Nanobody variants against 14 kDa phosphohistidine phosphatase

The target was 14 kDa phosphohistidine phosphatase: MADALSKVPDVDIDPEGVSKYIQVNLKVKGGNDHKVIVRGTKTAEYHNHIFQKVNPAMEALGLECNCLGGGKIDHNNTEKKLRVFGESTAYGKADHAVTVEKLKCVFKDYEITME

The starting nanobody, numbered sequentially rather than by an antibody scheme, was: QVQLVESGGGLVQAGGSLRLSCAASGRTSSLLAMGWFRQAPGKEREIVGAIYLKTGKTYYADSVRGRVTISRDYAQNTVYLQMNSLKPEDTAVYYCAASKDGFNEDGPSEDDFDYWGQGTQVTVSS

Modelled complex:
């Protein structure tokens, strides 16, 4: 079960564009191990559509999902910039500072800001 | 597993008001949204309205817009449907529903909802 958490990437966002994103807490079923992940895509019409795809995949790994909030990510791959902002109608505003720190671990040469 | 219990149904005269309640119990921490559907005799079940529990954002069907209000007590996992200016065509069984994943904000459908109550009868006399 702890192995399942390590196999799930912390960040999975589209390579460019303005995307809706959600911040999700993953918890091992029956345990105390957990982590926060970031998932975003520009093709989602609503934030809950992202969760509808993430949740079954995590359940199959024995992980429980709790969506902590959402927003948007503007990914400018050309200028190496990420901007984290906004909120989800369904889930409320994510703690964007947590998302920024997760993004910094993956996008090391980027200017990453939040609003 | 979640159980939903509706209350507050009954007989009311046209032009009157009625408030329905739906209490959720069980594993309610996973619920994102709750809503109300209704089914009149001989008709398909239809959306009345829905609410996201965390944010309070609502949807209302056109047929009831301006006459109903959905509110929530998030701490008690209860939602309410306040119906005003009731018409005989509002006569139906009203069902509470709950969703783990949320609903399509352009138009919630039955497929968006995972749990359903038994229903409560609302009868509006002319």
């Amino acid at each position: 079960m702890a192995d399942a958490l390590s196999k799930v990437p912390d960040v999975d966002i589209d390579p460019e564009g303005v995307s809706k994103y959600i911040q999700v807490n993953l918890k091992v079923k029956g345990g105390n191990d957990h982590k926060v992940i970031v998932r975003g895509t520009k093709t989602a019409e609503y934030h809950n559509h992202i969760f509808q795809k993430v949740n079954p995949a995590m359940e199959a790994l024995g992980l429980e999902c709790n969506c902590l909030g959402g927003g948007k990510i503007d990914h400018n791959n050309t200028e190496k910039k990420l901007r984290v902002f906004g909120e989800s109608t369904a889930y409320g505003k994510a703690d964007h500072a947590v998302t920024v720190e997760k993004l910094k671990c993956v996008f090391k040469d980027y200017e990453i800001t939040m609003e | 597993q979640v159980q939903l219990v509706e209350s507050g149904g009954g007989l009311v005269q046209a032009g009157g008001s009625l408030r329905l309640s739906c209490a959720a119990s069980g594993r309610t921490s996973s619920l994102l949204a709750m809503g109300w559907f209704r089914q009149a005799p001989g008709k398909e079940r239809e959306i009345v309205g829905a609410i996201y529990l965390k944010t309070g954002k609502t949807y209302y069907a056109d047929s009831v817009r301006g006459r109903v209000t959905i509110s929530r007590d998030y701490a008690q996992n209860t939602v309410y449907l306040q119906m005003n200016s009731l018409k005989p065509e509002d006569t139906a069984v009203y069902y509470c529903a709950a969703s783990k994943d949320g609903f399509n904000e352009d138009g919630p459908s039955e497929d968006d909802f995972d749990y359903w109550g038994q229903g409560t009868q609302v009868t509006v006399s002319s």

All structures and effects on binding described here came from computational prediction, not laboratory measurement.

The first variant carried L32T+F103Y, in the binder's CDR1 and CDR3, and was predicted to hold the target more loosely than the starting design. Both mutations put a hydroxyl where there had been a purely hydrophobic side chain. Neither design could be placed reliably on the target, so no contacts explained the difference, and the pair was dropped.

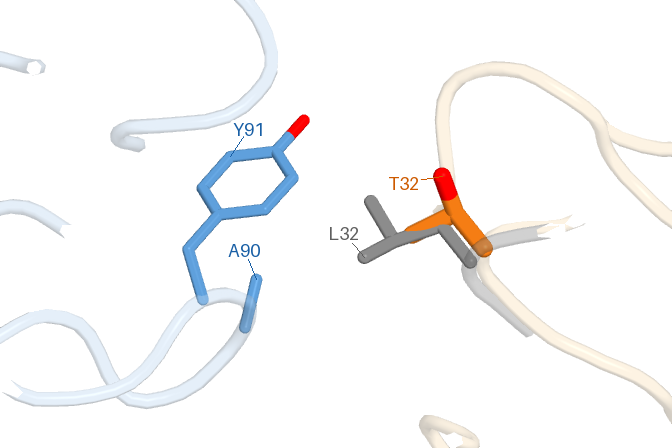
L32T is shown with target A90 and Y91, the old side chain in gray, the new one in orange and target residues in blue. Only one of the repeated predictions is pictured each time, with dashes for its possible hydrogen bonds; only those that persist from model to model count as bonds in the text.

The expected effect of K57S+D112E on affinity was beneficial. The binder now had a defined pose, in which E112 of CDR3 hydrogen-bonded to Q52 on a target helix and S57 of CDR2 brushed target T89. Glutamate's extra methylene may have supplied reach, and serine may have eased crowding, but their contributions were not separated. Both were carried forward.

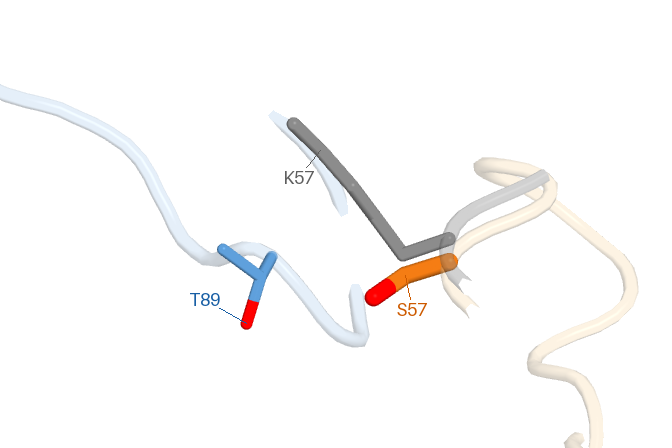
K57S is shown with target T89.

Applied to the best design so far, K100I was predicted to disfavor binding. Binder K100, in CDR3, had only grazed target F51, yet with isoleucine there was no dependable pose. That light contact did not explain the loss, though lysine's charge or flexibility may have mattered. Lysine stayed.

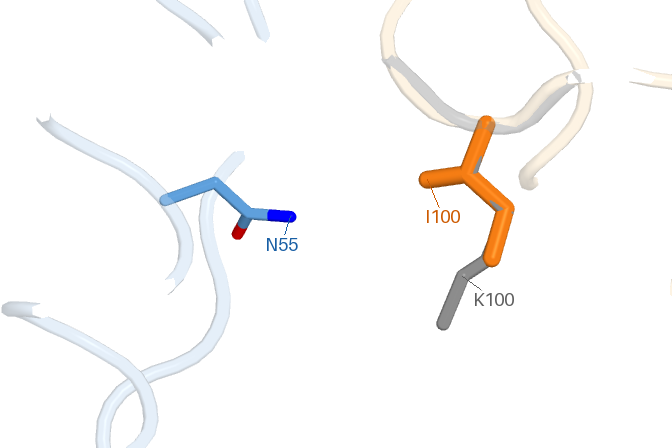
K100I is overlaid on the earlier design's pose, with target N55.

The E105W variant was modelled as a worse binder than the best design so far. In CDR3, E105 had rested against target Y46 and hydrogen-bonded to target T89, both loop residues. Tryptophan is much larger and cannot accept a hydrogen bond as a carboxylate does, which may be why the binder's placement became uncertain. It was not kept.

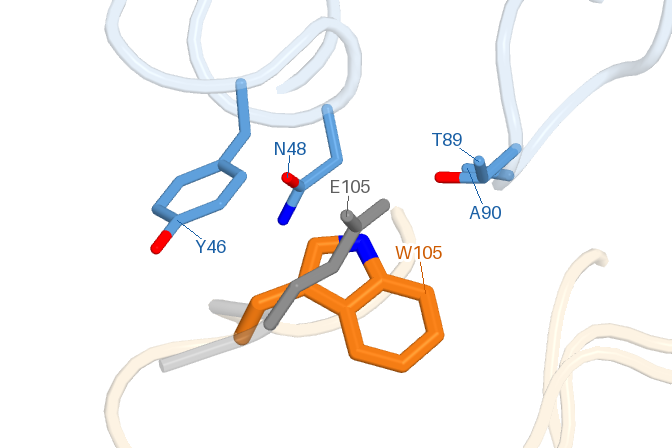
E105W is shown with target Y46, N48, T89 and A90.

With T55I present, the binder's predicted hold on the target loosened. T55 in CDR2 had hydrogen-bonded to the backbone of target T89 while nestling against target T89 and Y91. Isoleucine kept the branched shape but gave no settled pose, suggesting that this spot needed the hydroxyl or had no room for a larger group. Threonine was retained.

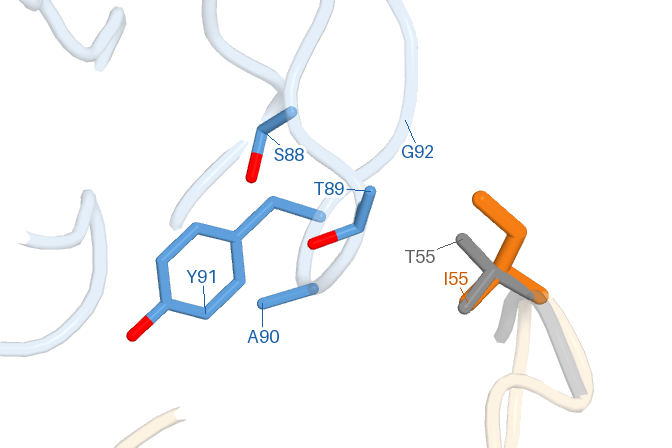
T55I is overlaid on the earlier design's pose, with target S88 through G92.

For T55N+N104F, the computed effect on affinity was strongly detrimental. Binder T55 had gripped the target's T89 loop and binder N104, in CDR3, had leaned on target Y46, but the variant could not be positioned reliably. Asparagine may have misplaced the hydrogen-bonding group at 55, or phenylalanine may have been too bulky at 104. Neither could be blamed alone, and both were discarded.

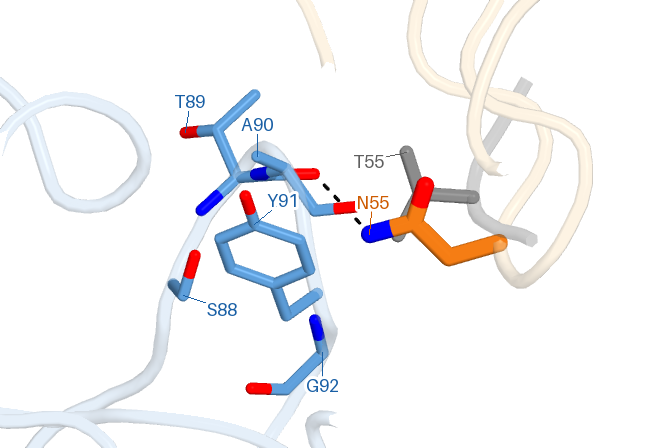
T55N is shown with target S88 through G92.

Introduced into the best design so far, F103Q heavily disfavored binding in the model and was set aside. Binder F103 had hydrogen-bonded to target N48 through its backbone, which glutamine could in principle also do, yet no clear pose remained. The contact alone did not account for this, and the ring may instead have helped to shape CDR3.

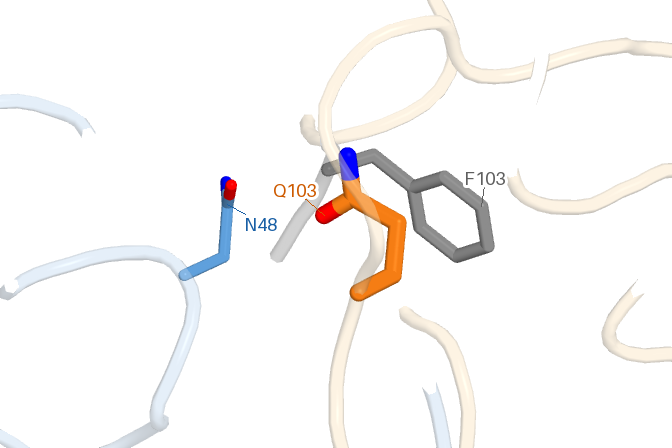
F103Q is shown with target N48.

The G102Y variant was expected to bind less well than the best design so far. The backbone of G102 in CDR3 had formed a hydrogen bond with target Q52, whereas tyrosine left the binding arrangement unresolved. Glycine allows tight turns and a close backbone approach, either of which a large ring could have obstructed. Glycine remained.

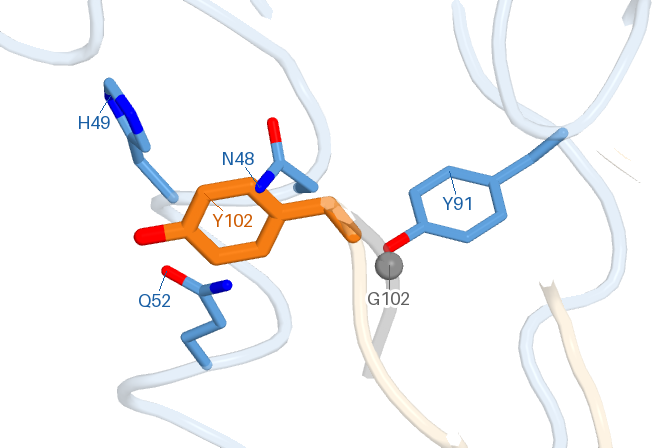
G102Y is overlaid on the earlier design's pose, with target N48, H49, Q52 and Y91.

With T55S+D101F in place, the modelled grip on the target weakened, and no trustworthy pose emerged. D101 in CDR3 had lain against target F51 and Q52, hydrogen-bonded to target N55 and made a backbone hydrogen bond to target Y91. Phenylalanine may have overfilled that partly polar site, while serine lacked the methyl group that probably helped binder T55 fit against target T89 and Y91. Either could have been responsible, and neither was kept.

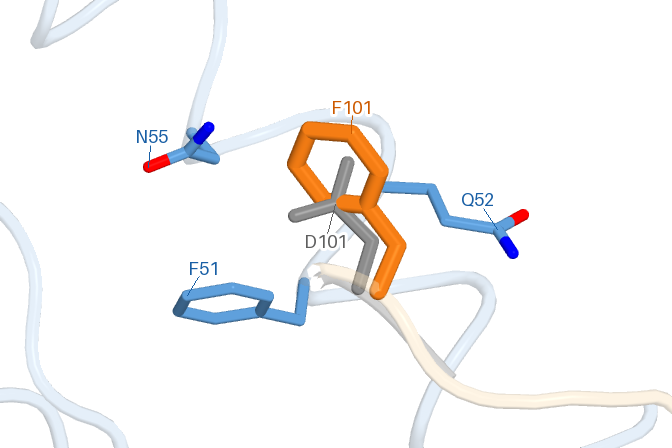
D101F is shown with target F51, Q52 and N55.

The predicted effect of K54M on affinity was detrimental. K54 in CDR2 had made only glancing contact with target C67, L68, A90 and Y91, and the variant had no well-defined placement. Methionine is similarly long but uncharged, so the amino group may have mattered more than those contacts suggested. Lysine was retained.

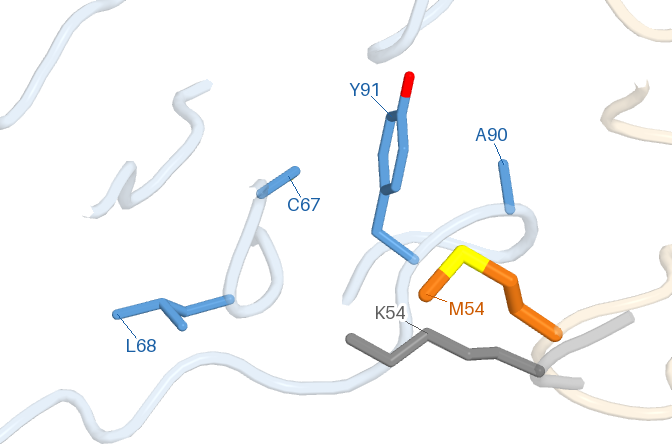
K54M is shown with target C67, L68, A90 and Y91.

Added to the best design so far, T55F+S57P was computed to disfavor binding sharply. Both CDR2 residues had met target T89, T55 closely and S57 faintly, and their replacements gave no reliable complex. Phenylalanine exchanged a hydroxyl for a large ring, and proline restricted the backbone and removed its amide hydrogen. Either might have spoiled the loop's fit, and the pair was dropped.

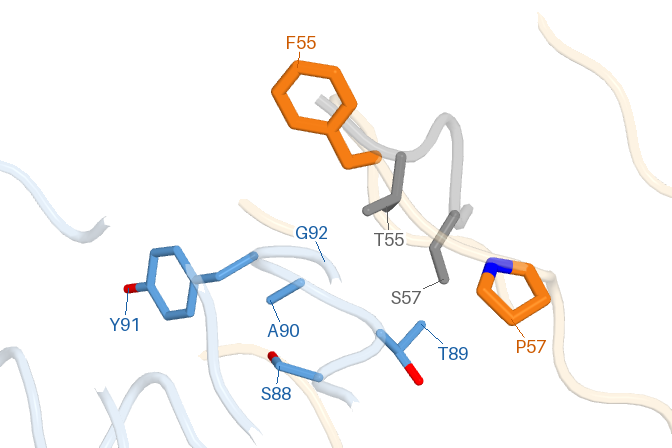
T55F+S57P is shown with target S88 through G92.

The F103R variant was predicted to be a far worse binder than the best design so far. The pose in which the backbone of binder F103 bonded to target N48 gave way to an uncertain one. As with glutamine, a flexible polar chain apparently could not substitute for the ring, so phenylalanine stayed.

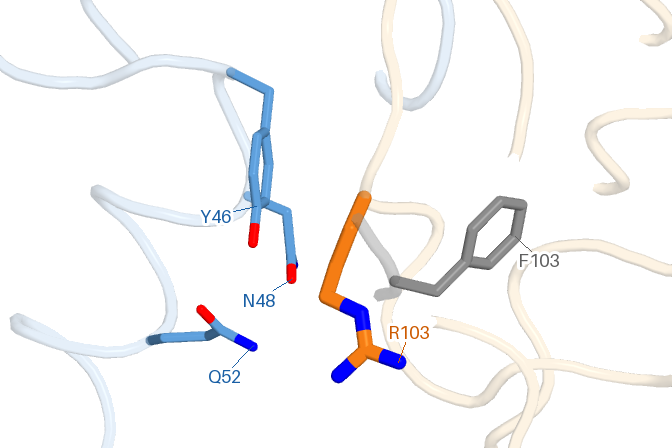
F103R is shown with target Y46, N48 and Q52.

Once D101T was present, the binder's computed hold tightened. Binder T101 kept the backbone hydrogen bond to target Y91 and the packing against target F51, and it rested against target N55 instead of hydrogen-bonding to it. Its packing with target Q52 lapsed, as did the backbone bond from binder F103 to target N48. A small neutral residue probably cost less to bury beside target F51 than a carboxylate, outweighing the lost bonds. D101T joined K57S+D112E.

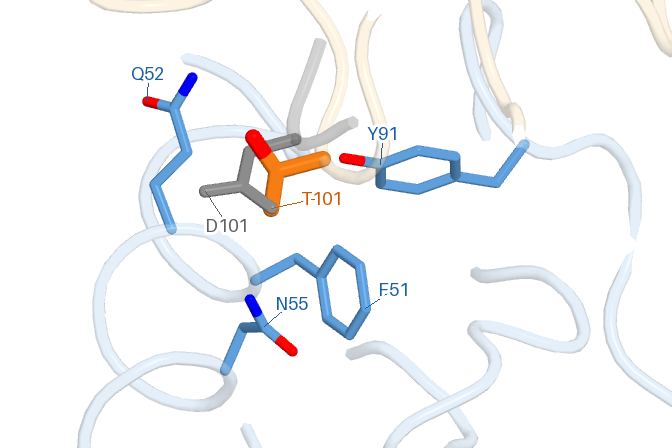
D101T is shown with target F51, Q52, N55 and Y91.

The expected effect of E112A on affinity was severely detrimental. Alanine removed the carboxylate with which binder E112 had hydrogen-bonded to target Q52, and the binder no longer settled into a clear position. This single mutation supported a role for glutamate in the earlier gain from K57S+D112E, without showing what serine had added. E112 was kept.

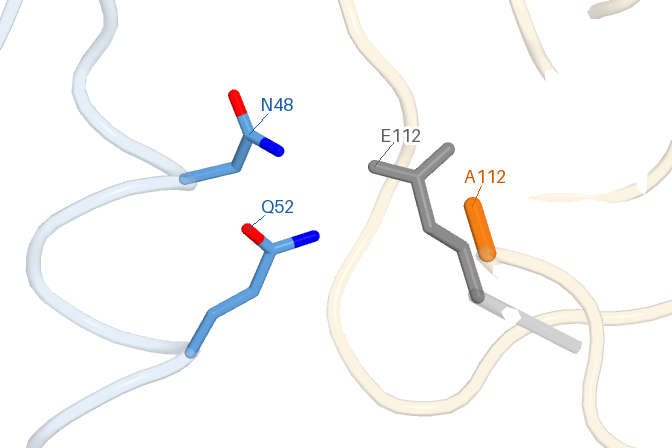
E112A is shown with target N48 and Q52.

On the best design so far, S57A+F103L strongly disfavored predicted binding. Binder S57 had just reached target T89 and binder F103 had skimmed target N48 and Q52, contacts too slight to explain why the pose became unreliable. Leucine may have been a poor stand-in for a flat ring, but the simultaneous loss of the serine hydroxyl left that open. Neither mutation was carried forward.

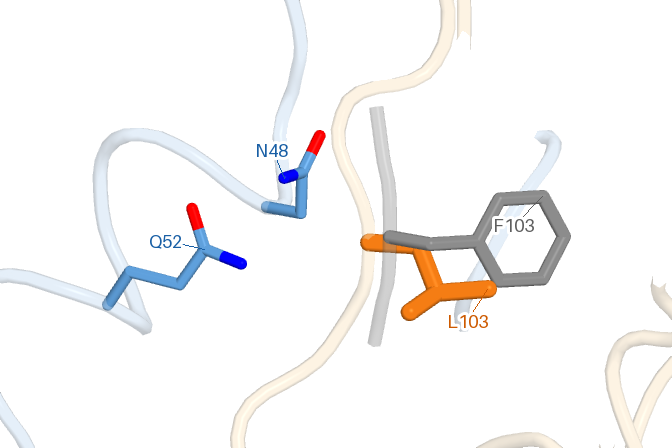
F103L is overlaid on the earlier design's pose, with target N48 and Q52.

The F103M variant was modelled as a much poorer binder than the best design so far. The light contacts of binder F103 with target N48 and Q52 gave way to an undefined placement. Since hydrophobic methionine fared badly, as glutamine and arginine had, the ring's shape and rigidity seemed to matter, perhaps as support for CDR3. Methionine was rejected.

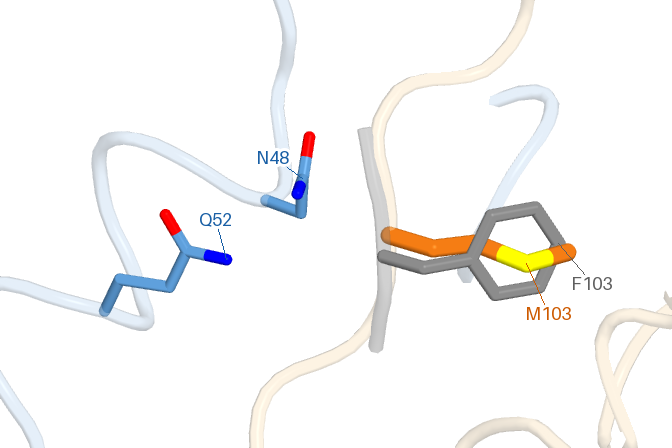
F103M is shown with target N48 and Q52.

With L32A present, the predicted hold on the target tightened greatly. L32 in CDR1 had pressed against target F51 and Y91, whereas alanine only brushed target Y91. Reduced contact did not itself explain a gain, but leucine may have acted as a wedge whose removal let the surrounding binder loops seat better. L32A was carried forward.

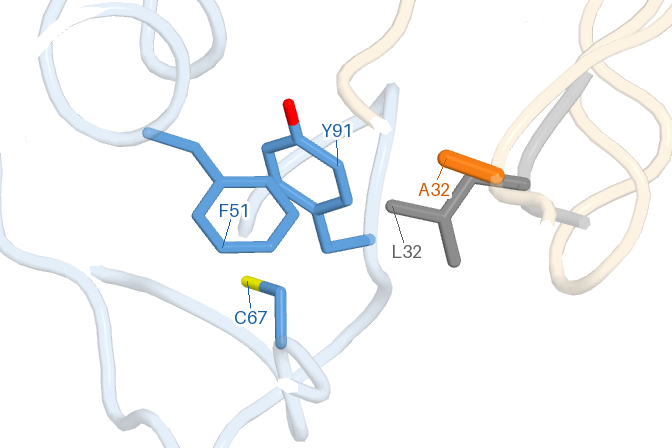
L32A is shown with target F51, C67 and Y91.

For R27W+T101K, the modelled effect on affinity was highly detrimental. R27 in CDR1 had formed a salt bridge with target E64, while tryptophan found no lasting contact. Binder T101 had by now fitted against target F51, Q52 and N55. Lysine kept only the F51 packing and the backbone bond to target Y91, adding another to target N48. Binder Y52 gained packing against target Y91, but binder K100 lost a salt bridge to target E59, and binder G102 and N104 lost hydrogen bonds to target Q52 and N48, respectively. The long lysine may have displaced CDR3, though its effect could not be separated from the loss of arginine. Both mutations were discarded.

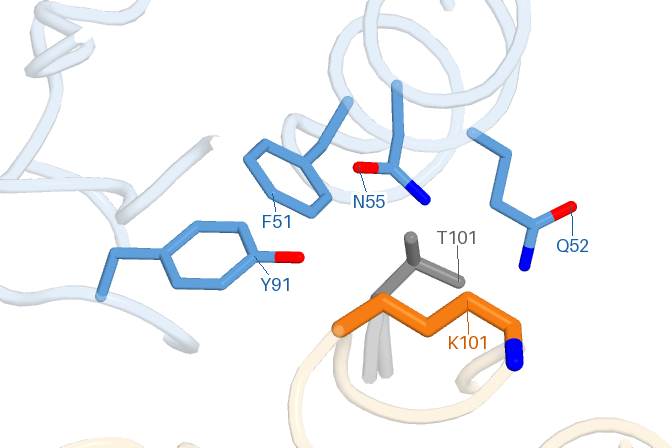
T101K is shown with target F51, Q52, N55 and Y91.

The best design overall carried L32A+K57S+D101T+D112E, had a confidently modelled interface and was predicted to bind far better than the start: QVQLVESGGGLVQAGGSLRLSCAASGRTSSLAAMGWFRQAPGKEREIVGAIYLKTGSTYYADSVRGRVTISRDYAQNTVYLQMNSLKPEDTAVYYCAASKTGFNEDGPSEDEFDYWGQGTQVTVSS

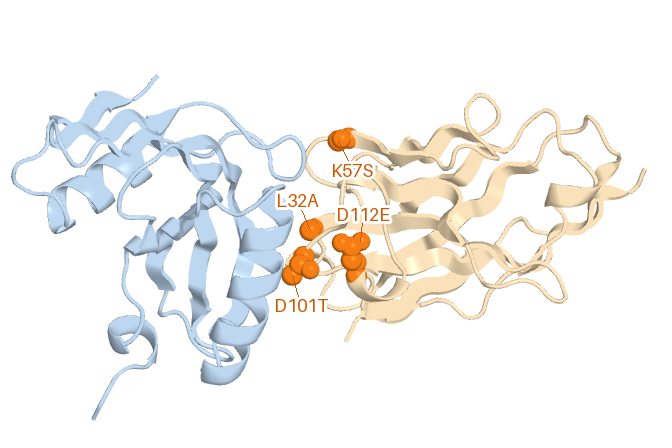
The final complex is shown with the target in pale blue, the binder in pale orange and the side chains of L32A+K57S+D101T+D112E as orange spheres.

Against the target's helical surface, the predictions favored a compact, neutral threonine at binder position 101, glycine at 102 and a glutamate at 112 to reach target Q52. They also preferred alanine to leucine at binder position 32, facing target F51 and Y91. Along the target's T89 to Y91 loop they favored side chains that could hydrogen-bond: binder T55 and E105 bonded to target T89, and binder K54 to the backbone of target L68 and Y91.

The final model also had salt bridges from binder R27 to target E64 and from binder K100 to target E59. Binder N104 hydrogen-bonded to target N48 and H49, binder Y52 lay against target A90, and binder D106 bonded to target Y46 despite the nearby like charge of target E45. Of these binder residues, only K100 was mutated alone, so the needs of the others were less certain.

The predictions argued against putting bulky or hydrophobic residues in place of the binder's polar contacts or G102, and for keeping binder F103 despite its sparse contact with the target. Overall they favored small side chains next to target F51, surrounded by well-placed hydrogen bonds and complementary charges.